The binder covers a patch of the ribosomal silencing factor RsfS from a Lentisphaerota bacterium, where a largely hydrophobic β-sheet face meets loops and short helices. The binder's second helix lies across the sheet, while its first runs beside the target's C-terminal helical segment.

Target sequence: MRSIFTSTACIEREQEAIINTKERVNEVKVALEDKLAKDVTVWHVAEVSSVTDYYIVASGTSGPHLKALLTGLQQHMKAKGEVAARTSGMADSGWVIIDFVDVVVHIFAPEEREYYNIEDLWVGAKVAE

Starting binder: MSEKSFEKLEEKARKLIEEYKEAKREGEPSASDKAYKLRLLALLFYLTYPSEIVEEIREVLKQ

Predicted starting complex, target first:
């Protein structure tokens, strides 16, 4: 039994490193807007998903713009101590998903956004600004 | 949360699965883009409303 005035360590609930979900949503929005994303929408999906709480959907205007949005978002969030759990997709394919666990970001080219129409899955879940 | 909207997206994914299988069997260059889109769809389903289609996509892409 090592130093159990470790009673603090045994409790563990005294340590807090809190990045709240709404702050994470805001930082993602800021990063996307800084790179001139189009039509940024936020969806609170906790009632239809057991995996994440928010989707954020945005459009870029070209492959290079999608790449700038992706890299800008990654750099911005990394500077805030947020590393994506996964990134799937490439800007040249017209669809990228960046997963921050409780916030998932979709960046689309306009034609891909219209074709998949994923926001239709969450009618009524849109967050008012 | 619309079952109809989810079913439409699932139908698009199943159509893409078949197109991928055909493109792969024929050795078409488009097979890689189709596989790519299937991975994104699987991730979307996993992160939104997990269903059997996620495993179907994974099996198809694994060979």
């Amino acid at each position: 039994m090592r130093s159990i005035f470790t009673s603090t360590a045994c409790i563990e609930r005294e340590q807090e490193a809190i990045i709240n979900t709404k702050e994470r949503v805001n930082e993602v929005k800021v990063a996307l807007e800084d790179k001139l994303a189009k039509d940024v929408t936020v969806w609170h999906v906790a009632e239809v998903s057991s995996v994440t709480d928010y989707y954020i959907v945005a459009s870029g205007t070209s492959g290079p713009h999608l790449k700038a949005l992706l890299t800008g978002l990654q750099q911005h969030m990394k500077a805030k101590g947020e590393v994506a759990a996964r990134t799937s997709g490439m800007a040249d394919s017209g669809w990228v998903i960046i997963d921050f666990v409780d916030v998932v970001v979709h960046i689309f080219a306009p034609e891909e956004r219209e074709y998949y129409n994923i926001e239709d899955l969450w009618v009524g879940a849109k967050v008012a600004e | 949360m619309s079952e109809k909207s989810f079913e439409k997206l699932e139908e698009k994914a199943r159509k893409l699965i078949e197109e991928y299988k055909e493109a792969k069997r024929e050795g078409e260059p488009s097979a890689s883009d189709k596989a790519y889109k299937l991975r994104l769809l699987a991730l979307l389903f996993y992160l939104t409303y997990p269903s059997e289609i996620v495993e179907e996509i994974r099996e198809v892409l694994k060979q």

All structures and effects described here come from computation, not from experiment. Residues belong to the binder unless marked as the target's.

## Trial 1

p.Leu9Phe replaces a first-helix leucine that rests against target Tyr116. Predicted binding is reduced. The model cannot place this variant with confidence, so its contacts offer no explanation, and the starting design is retained.

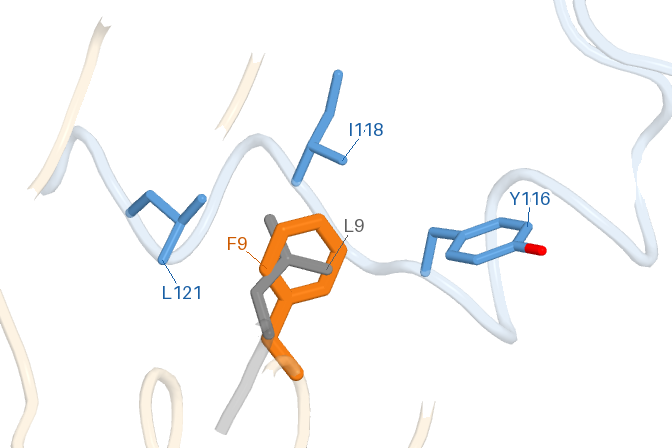
p.Leu9Phe near target Tyr116, Ile118 and Leu121, with the old side chain gray, the new one orange and target residues blue. Only one of the repeated predictions is pictured each time, with dashes for its possible hydrogen bonds; the description keeps to bonds found in a majority of the models.

## Trial 2

p.Ser2Asn changes an N-terminal loop residue that only grazes target Asp120 and Leu121. The modelled interaction gets stronger, making this the best design so far. Asn2 lies against target Leu121 and forms a main-chain to main-chain hydrogen bond with it, probably securing the binder's end.

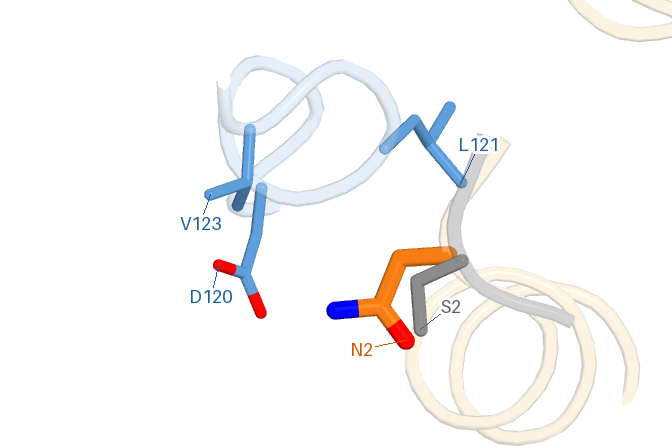
p.Ser2Asn with target Asp120, Leu121 and Val123.

## Trial 3

In p.Leu40Gln + p.Arg58Glu, the second-helix leucine contacts target Ser88, Gly89, Trp95 and Ile97, while the third-helix arginine has no lasting partner on the target. The pair is computed to be favorable, and both are carried forward.

Gln40 hydrogen-bonds to the backbone of target Ser88, Gly89 and Trp95, and to that serine's side chain. Glu58 makes no consistent contact, and Lys37 eases away from target Ser93. Satisfying exposed backbone groups may help, but neither replacement is tested alone.

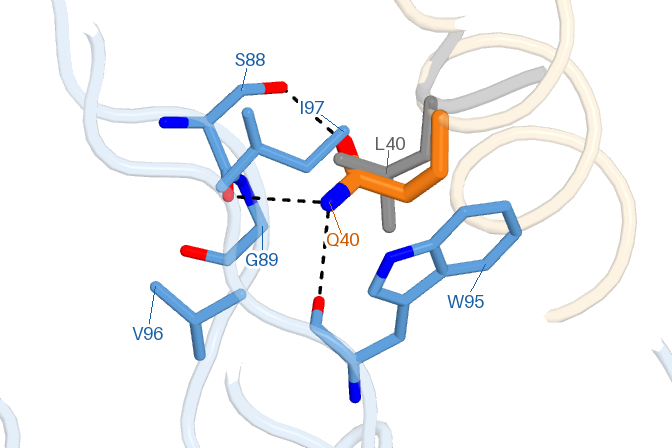
p.Leu40Gln with target Ser88, Gly89, Trp95 and Ile97.

## Trial 4

p.Lys37Met alters a second-helix lysine now only loosely touching target Ser93, Trp95, Glu112 and Tyr116. The variant is less likely to bind, by the model, and is dropped. Met37 settles against target Met90, Trp95 and Ile97, and the binder shifts, losing Asn2's hold on target Leu121 while gaining other contacts nearby. The hydrophobic side chain may draw the binder out of a better position.

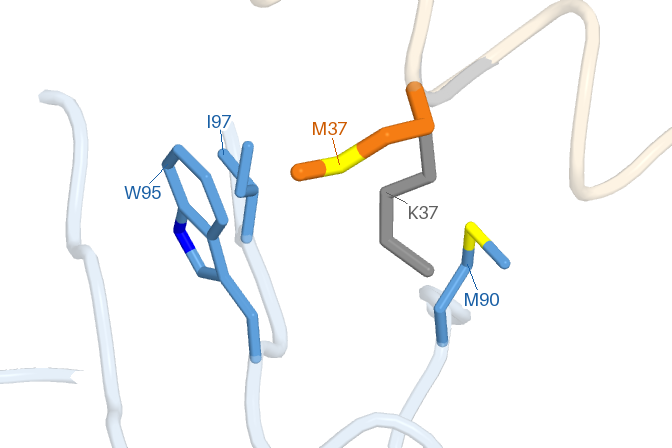
p.Lys37Met with target Met90, Trp95 and Ile97, the old binder superimposed on the new pose.

## Trial 5

p.Lys37His replaces the same lysine, with its glancing contacts around target Ser93 and Tyr116. Predicted binding is improved, and this becomes the best design so far. His37 packs against both residues, hydrogen-bonding to the serine's backbone and the tyrosine's side chain. A compact ring that can both donate and accept hydrogen bonds seems well suited to bridging them.

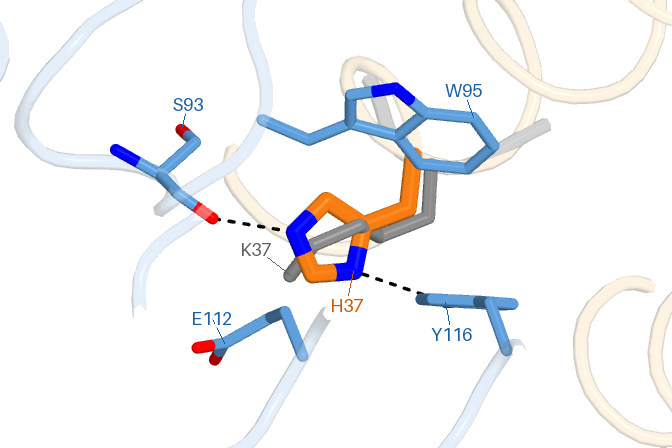
p.Lys37His with target Ser93, Trp95, Glu112 and Tyr116.

## Trial 6

p.Gln40Ala removes the amide that hydrogen-bonds to target Ser88, Gly89 and Trp95. The result is more likely to bind, by the model, so alanine is kept.

Ala40 still touches target Trp95 and Ile97. The backbones of Arg39 and Ala40 now hydrogen-bond to target Ser88, which Leu43 also reaches. A small side chain probably lets the helix sit closer to the sheet, outweighing the lost amide bonds.

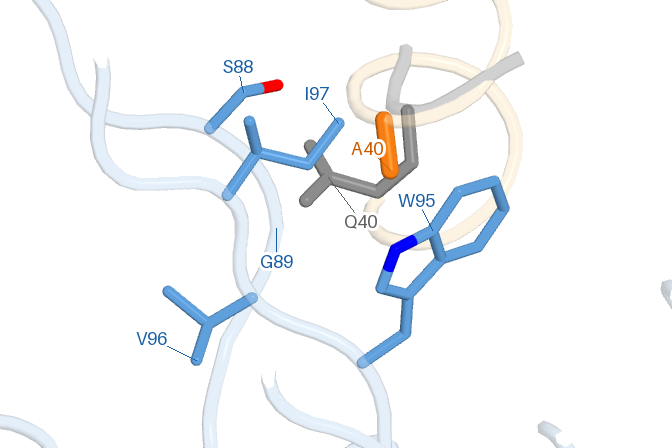
p.Gln40Ala with target Ser88, Gly89, Trp95 and Ile97.

## Trial 7

p.Tyr36Trp + p.His37Ser changes a tyrosine lying on target Gly89, Met90 and Ser93, and the histidine bridging target Ser93 and Tyr116. The modelled interaction gets much weaker, and the pair is discarded. Trp36 keeps contact with target Gly89 and Met90, but Ser37 hardly reaches the histidine's partners. The broken bridge is a plausible cause, though this trial cannot separate the replacements.

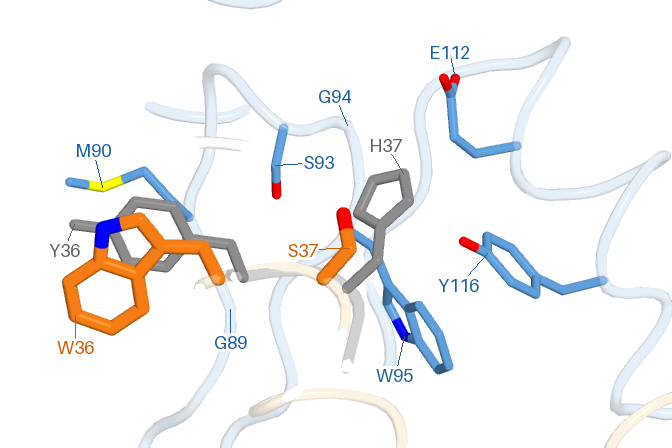
p.Tyr36Trp + p.His37Ser with target Gly89, Met90, Ser93 and Tyr116.

## Trial 8

In p.Asn2Leu + p.Leu41Val, the asparagine is bonded to target Leu121, and the second-helix leucine touches target Trp95 and Tyr116. Predicted binding is sharply reduced, so neither is kept.

Leu2 contacts target Val48 instead, and the main-chain bond is gone. The shorter Val41 retains only target Trp95, while Leu44 slips from target Trp95 and Ile118 toward target Tyr55. Either the lost anchor or the thinner hydrophobic packing could be responsible.

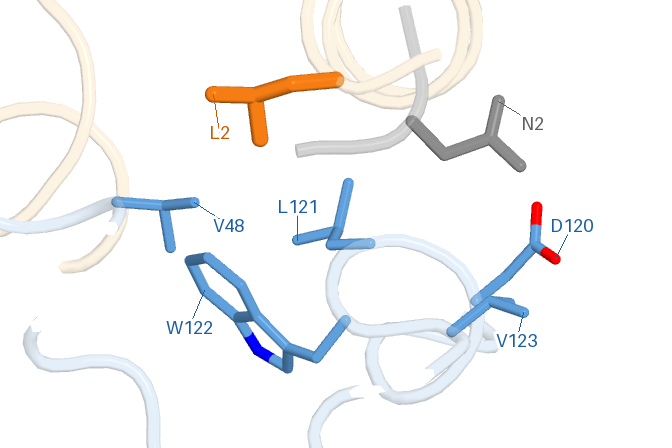
p.Asn2Leu with target Val48, Asp120 and Leu121.

## Trial 9

p.Tyr36Val removes the ring covering target Gly89, Met90 and Ser93. This is computed to be unfavorable, and tyrosine stays. Val36 touches the same residues, but Ala40 loses target Ile97. Valine branches at its β-carbon and fits helices relatively poorly, which may disturb the neighboring turn.

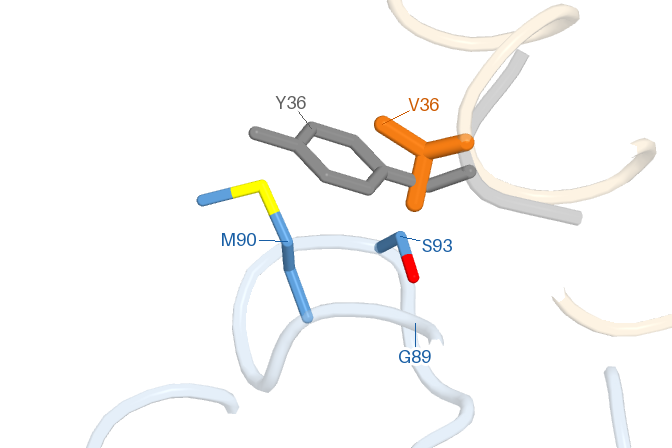
p.Tyr36Val with target Gly89, Met90 and Ser93.

## Trial 10

p.Phe6Tyr + p.Leu43Ile alters a first-helix ring on target Leu121 and a second-helix leucine on target Arg86, Ser88 and Ile97. The modelled interaction gets weaker, and both are set aside.

Tyr6 keeps the old contact. Ile43 loses target Ser88, as do the backbone hydrogen bonds from Arg39 and Ala40. Branching close to the backbone may hold the helix off the sheet, although the added hydroxyl could also matter.

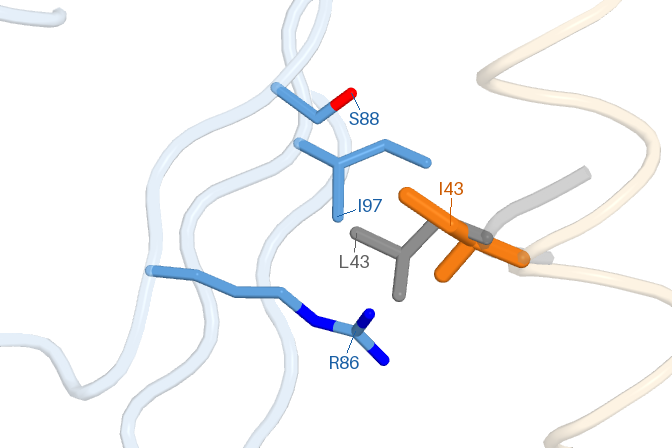
p.Leu43Ile with target Arg86, Ser88 and Ile97.

## Trial 11

p.Ala40Met lengthens the residue nestled by target Ser88, Trp95 and Ile97. The variant is far less likely to bind, by the model, and alanine is retained.

Met40 spreads across these residues and target Gly89 and Val96. Tyr36 gains hydrogen bonds, but His37 loses its bonds to target Ser93 and Tyr116. The extra bulk probably wedges the helix away from those partners.

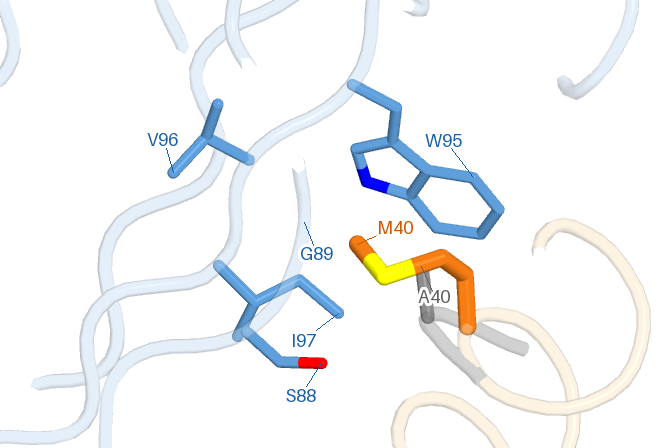
p.Ala40Met with target Ser88, Gly89, Trp95, Val96 and Ile97.

## Trial 12

p.Leu43Tyr replaces the leucine on target Arg86, Ser88 and Ile97. Predicted binding is essentially unchanged, so leucine stays. Tyr43 preserves those contacts and hydrogen-bonds to target Asp99, while Ala40 loses its bond to target Ser88. Gain and loss may cancel.

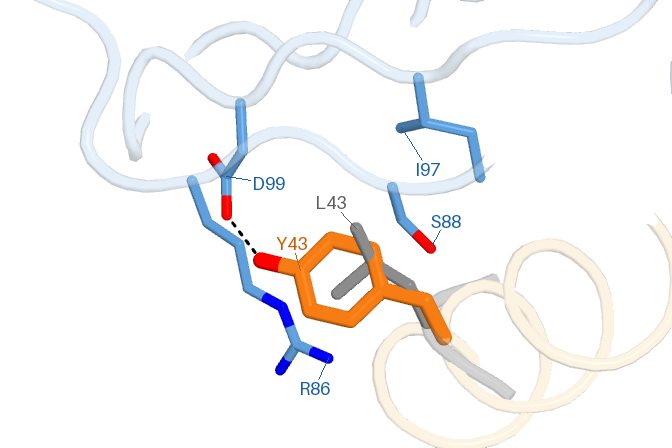
p.Leu43Tyr with target Arg86, Ser88, Ile97 and Asp99.

## Trial 13

In p.Arg39Trp + p.Leu44Ala, the arginine's backbone bonds to target Ser88, and the second-helix leucine packs among target Trp95, Ile118 and Trp122. The combination is computed to be unfavorable and is dropped. Trp39 keeps the backbone bond, whereas Ala44 reaches only target Trp95. An underfilled hydrophobic pocket is the likelier cause, though it is not isolated.

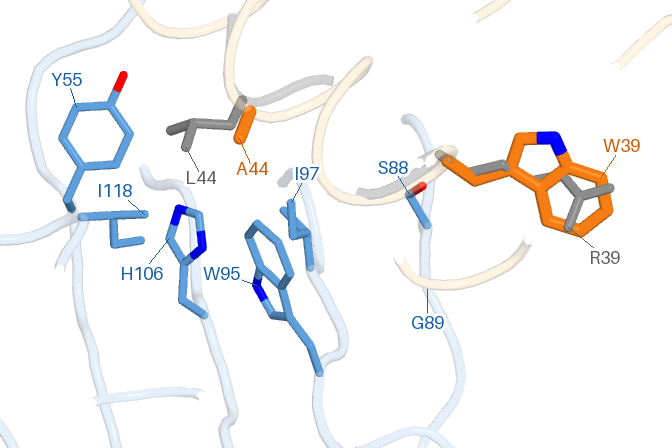
p.Arg39Trp + p.Leu44Ala with target Ser88, Trp95, Ile97 and Ile118.

## Trial 14

p.Ser5Gly removes a first-helix side chain resting on target Asp120 and Leu121. The modelled interaction is about as strong as before, and serine remains. Gly5 only brushes these residues, but Asn2 gains hydrogen bonds to target Asp120, perhaps compensating.

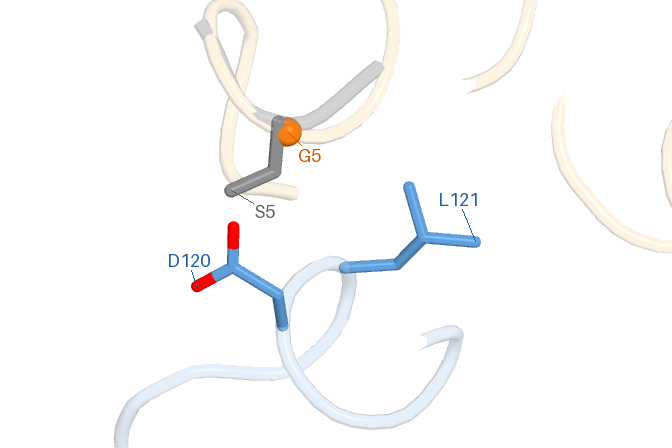
p.Ser5Gly with target Asp120 and Leu121.

## Trial 15

p.Tyr46Ala trims a second-helix ring that skims target Val51 and Arg86. Predicted binding hardly moves, and the best design so far stands. Ala46 keeps only a faint contact with target Val51, and the ring apparently adds little to the interface.

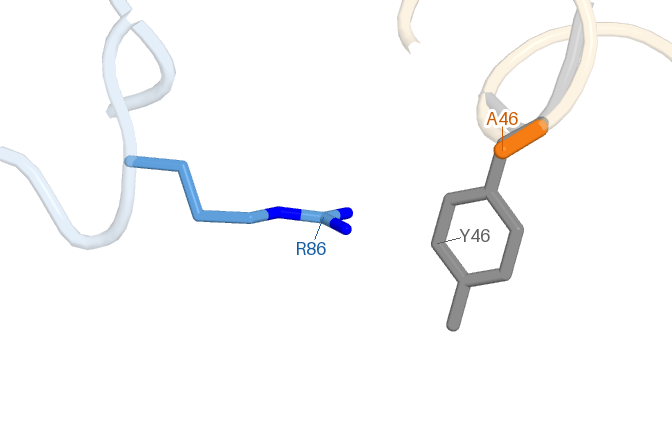
p.Tyr46Ala with target Arg86.

## Trial 16

p.Tyr36Trp, now alone, enlarges the ring on target Gly89, Met90 and Ser93. The variant is about equally likely to bind, by the model, and is not adopted. Trp36 covers the same residues. Its neutrality points to p.His37Ser as the main source of the loss in trial 7.

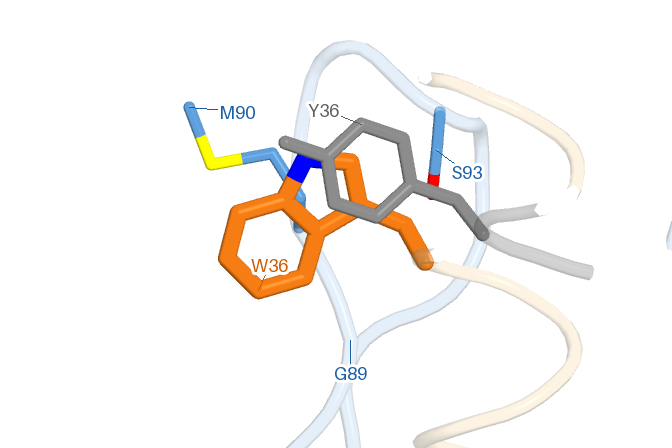
p.Tyr36Trp with target Gly89, Met90 and Ser93.

## Trial 17

p.Asp33Gly + p.Tyr36Glu replaces a second-helix aspartate touching target Ser93 and the tyrosine over target Gly89, Met90 and Ser93. The pair is computed to be roughly neutral and is not carried forward. Gly33 scarcely meets target Ser93, and Glu36 contacts only target Met90. A ring at position 36 thus seems dispensable, and valine's drawback may be its shape.

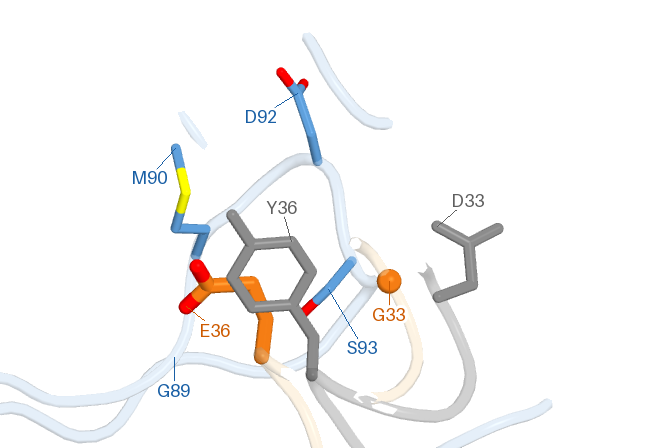
p.Asp33Gly + p.Tyr36Glu with target Gly89, Met90, Asp92 and Ser93.

## Trial 18

p.Lys12Trp changes a first-helix lysine that lies along target Tyr115 and hydrogen-bonds to its backbone. Predicted binding is greatly reduced, so lysine stays. Trp12 still packs there, but bonds to the tyrosine's side chain instead. A flexible amine probably suits the backbone carbonyl better than a rigid indole does, though the contacts only partly explain so large a drop.

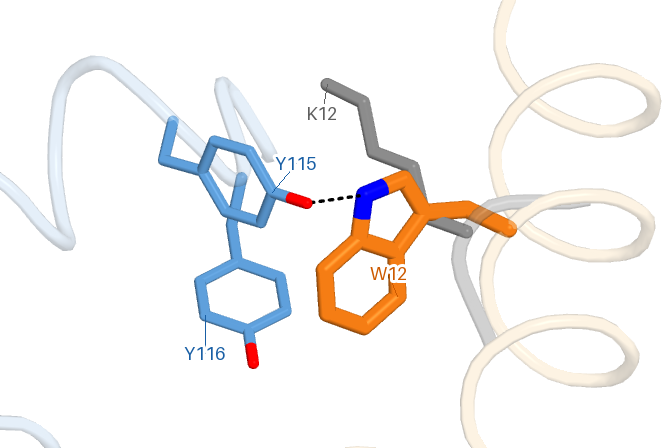
p.Lys12Trp with target Tyr115 and Tyr116.

## Trial 19

p.Asp33Met replaces the aspartate touching target Ser93. The modelled interaction stays much the same, and aspartate is retained. Met33 also reaches target Asp92, but a hydrophobic chain probably gains little at this polar rim.

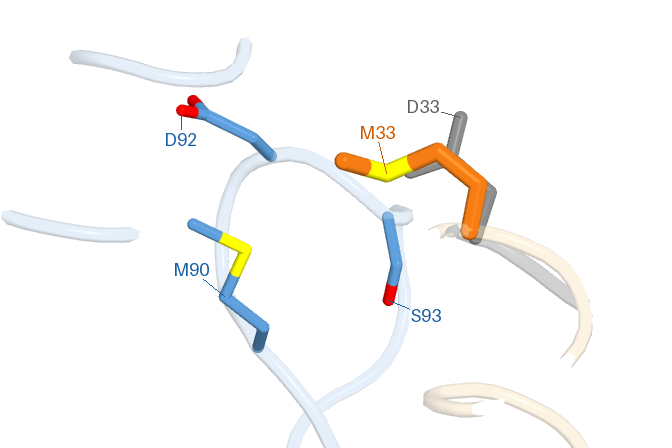
p.Asp33Met with target Met90, Asp92 and Ser93.

## The resulting design

The best design overall comes from trial 6 and carries p.Ser2Asn + p.Lys37His + p.Leu40Ala + p.Arg58Glu relative to the start. Its predicted binding is greatly improved, and its interface is modelled with confidence.

Final binder: MNEKSFEKLEEKARKLIEEYKEAKREGEPSASDKAYHLRALALLFYLTYPSEIVEEIEEVLKQ

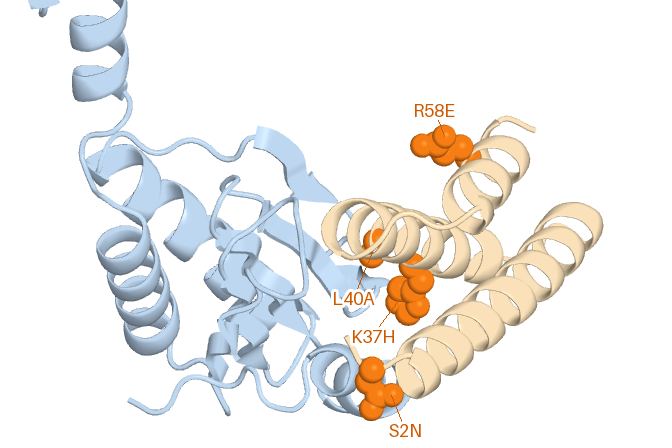
The final complex, with the target pale blue, the binder pale orange and side chains that differ from the start as orange spheres.

## What this target wants

The predictions favor a helix lying close against the sheet, with a small alanine at position 40 over target Trp95 and Ile97 and backbone hydrogen bonds to target Ser88. Around it, they favor leucines at 41 and 44 for the hydrophobic patch including target Trp95, and leucine or tyrosine at 43, although the losses at these positions all come from paired replacements. Leu47 and Thr48 also contact the target, but are never varied.

At the edges, the model prefers specific hydrogen bonds: histidine at 37 bridging target Ser93 and Tyr116, lysine at 12 reaching the backbone of target Tyr115, and asparagine at 2 beside target Leu121. Positions 5, 33 and 46 tolerate the replacements tried, as does 36 apart from valine.

The predictions argue against bulk at 40, methionine or serine at 37, phenylalanine at 9, tryptophan at 12, and possibly β-branched residues along the second helix's contact face. Added contacts offer little predicted benefit when they displace the hydrogen bonds already holding the binder in place.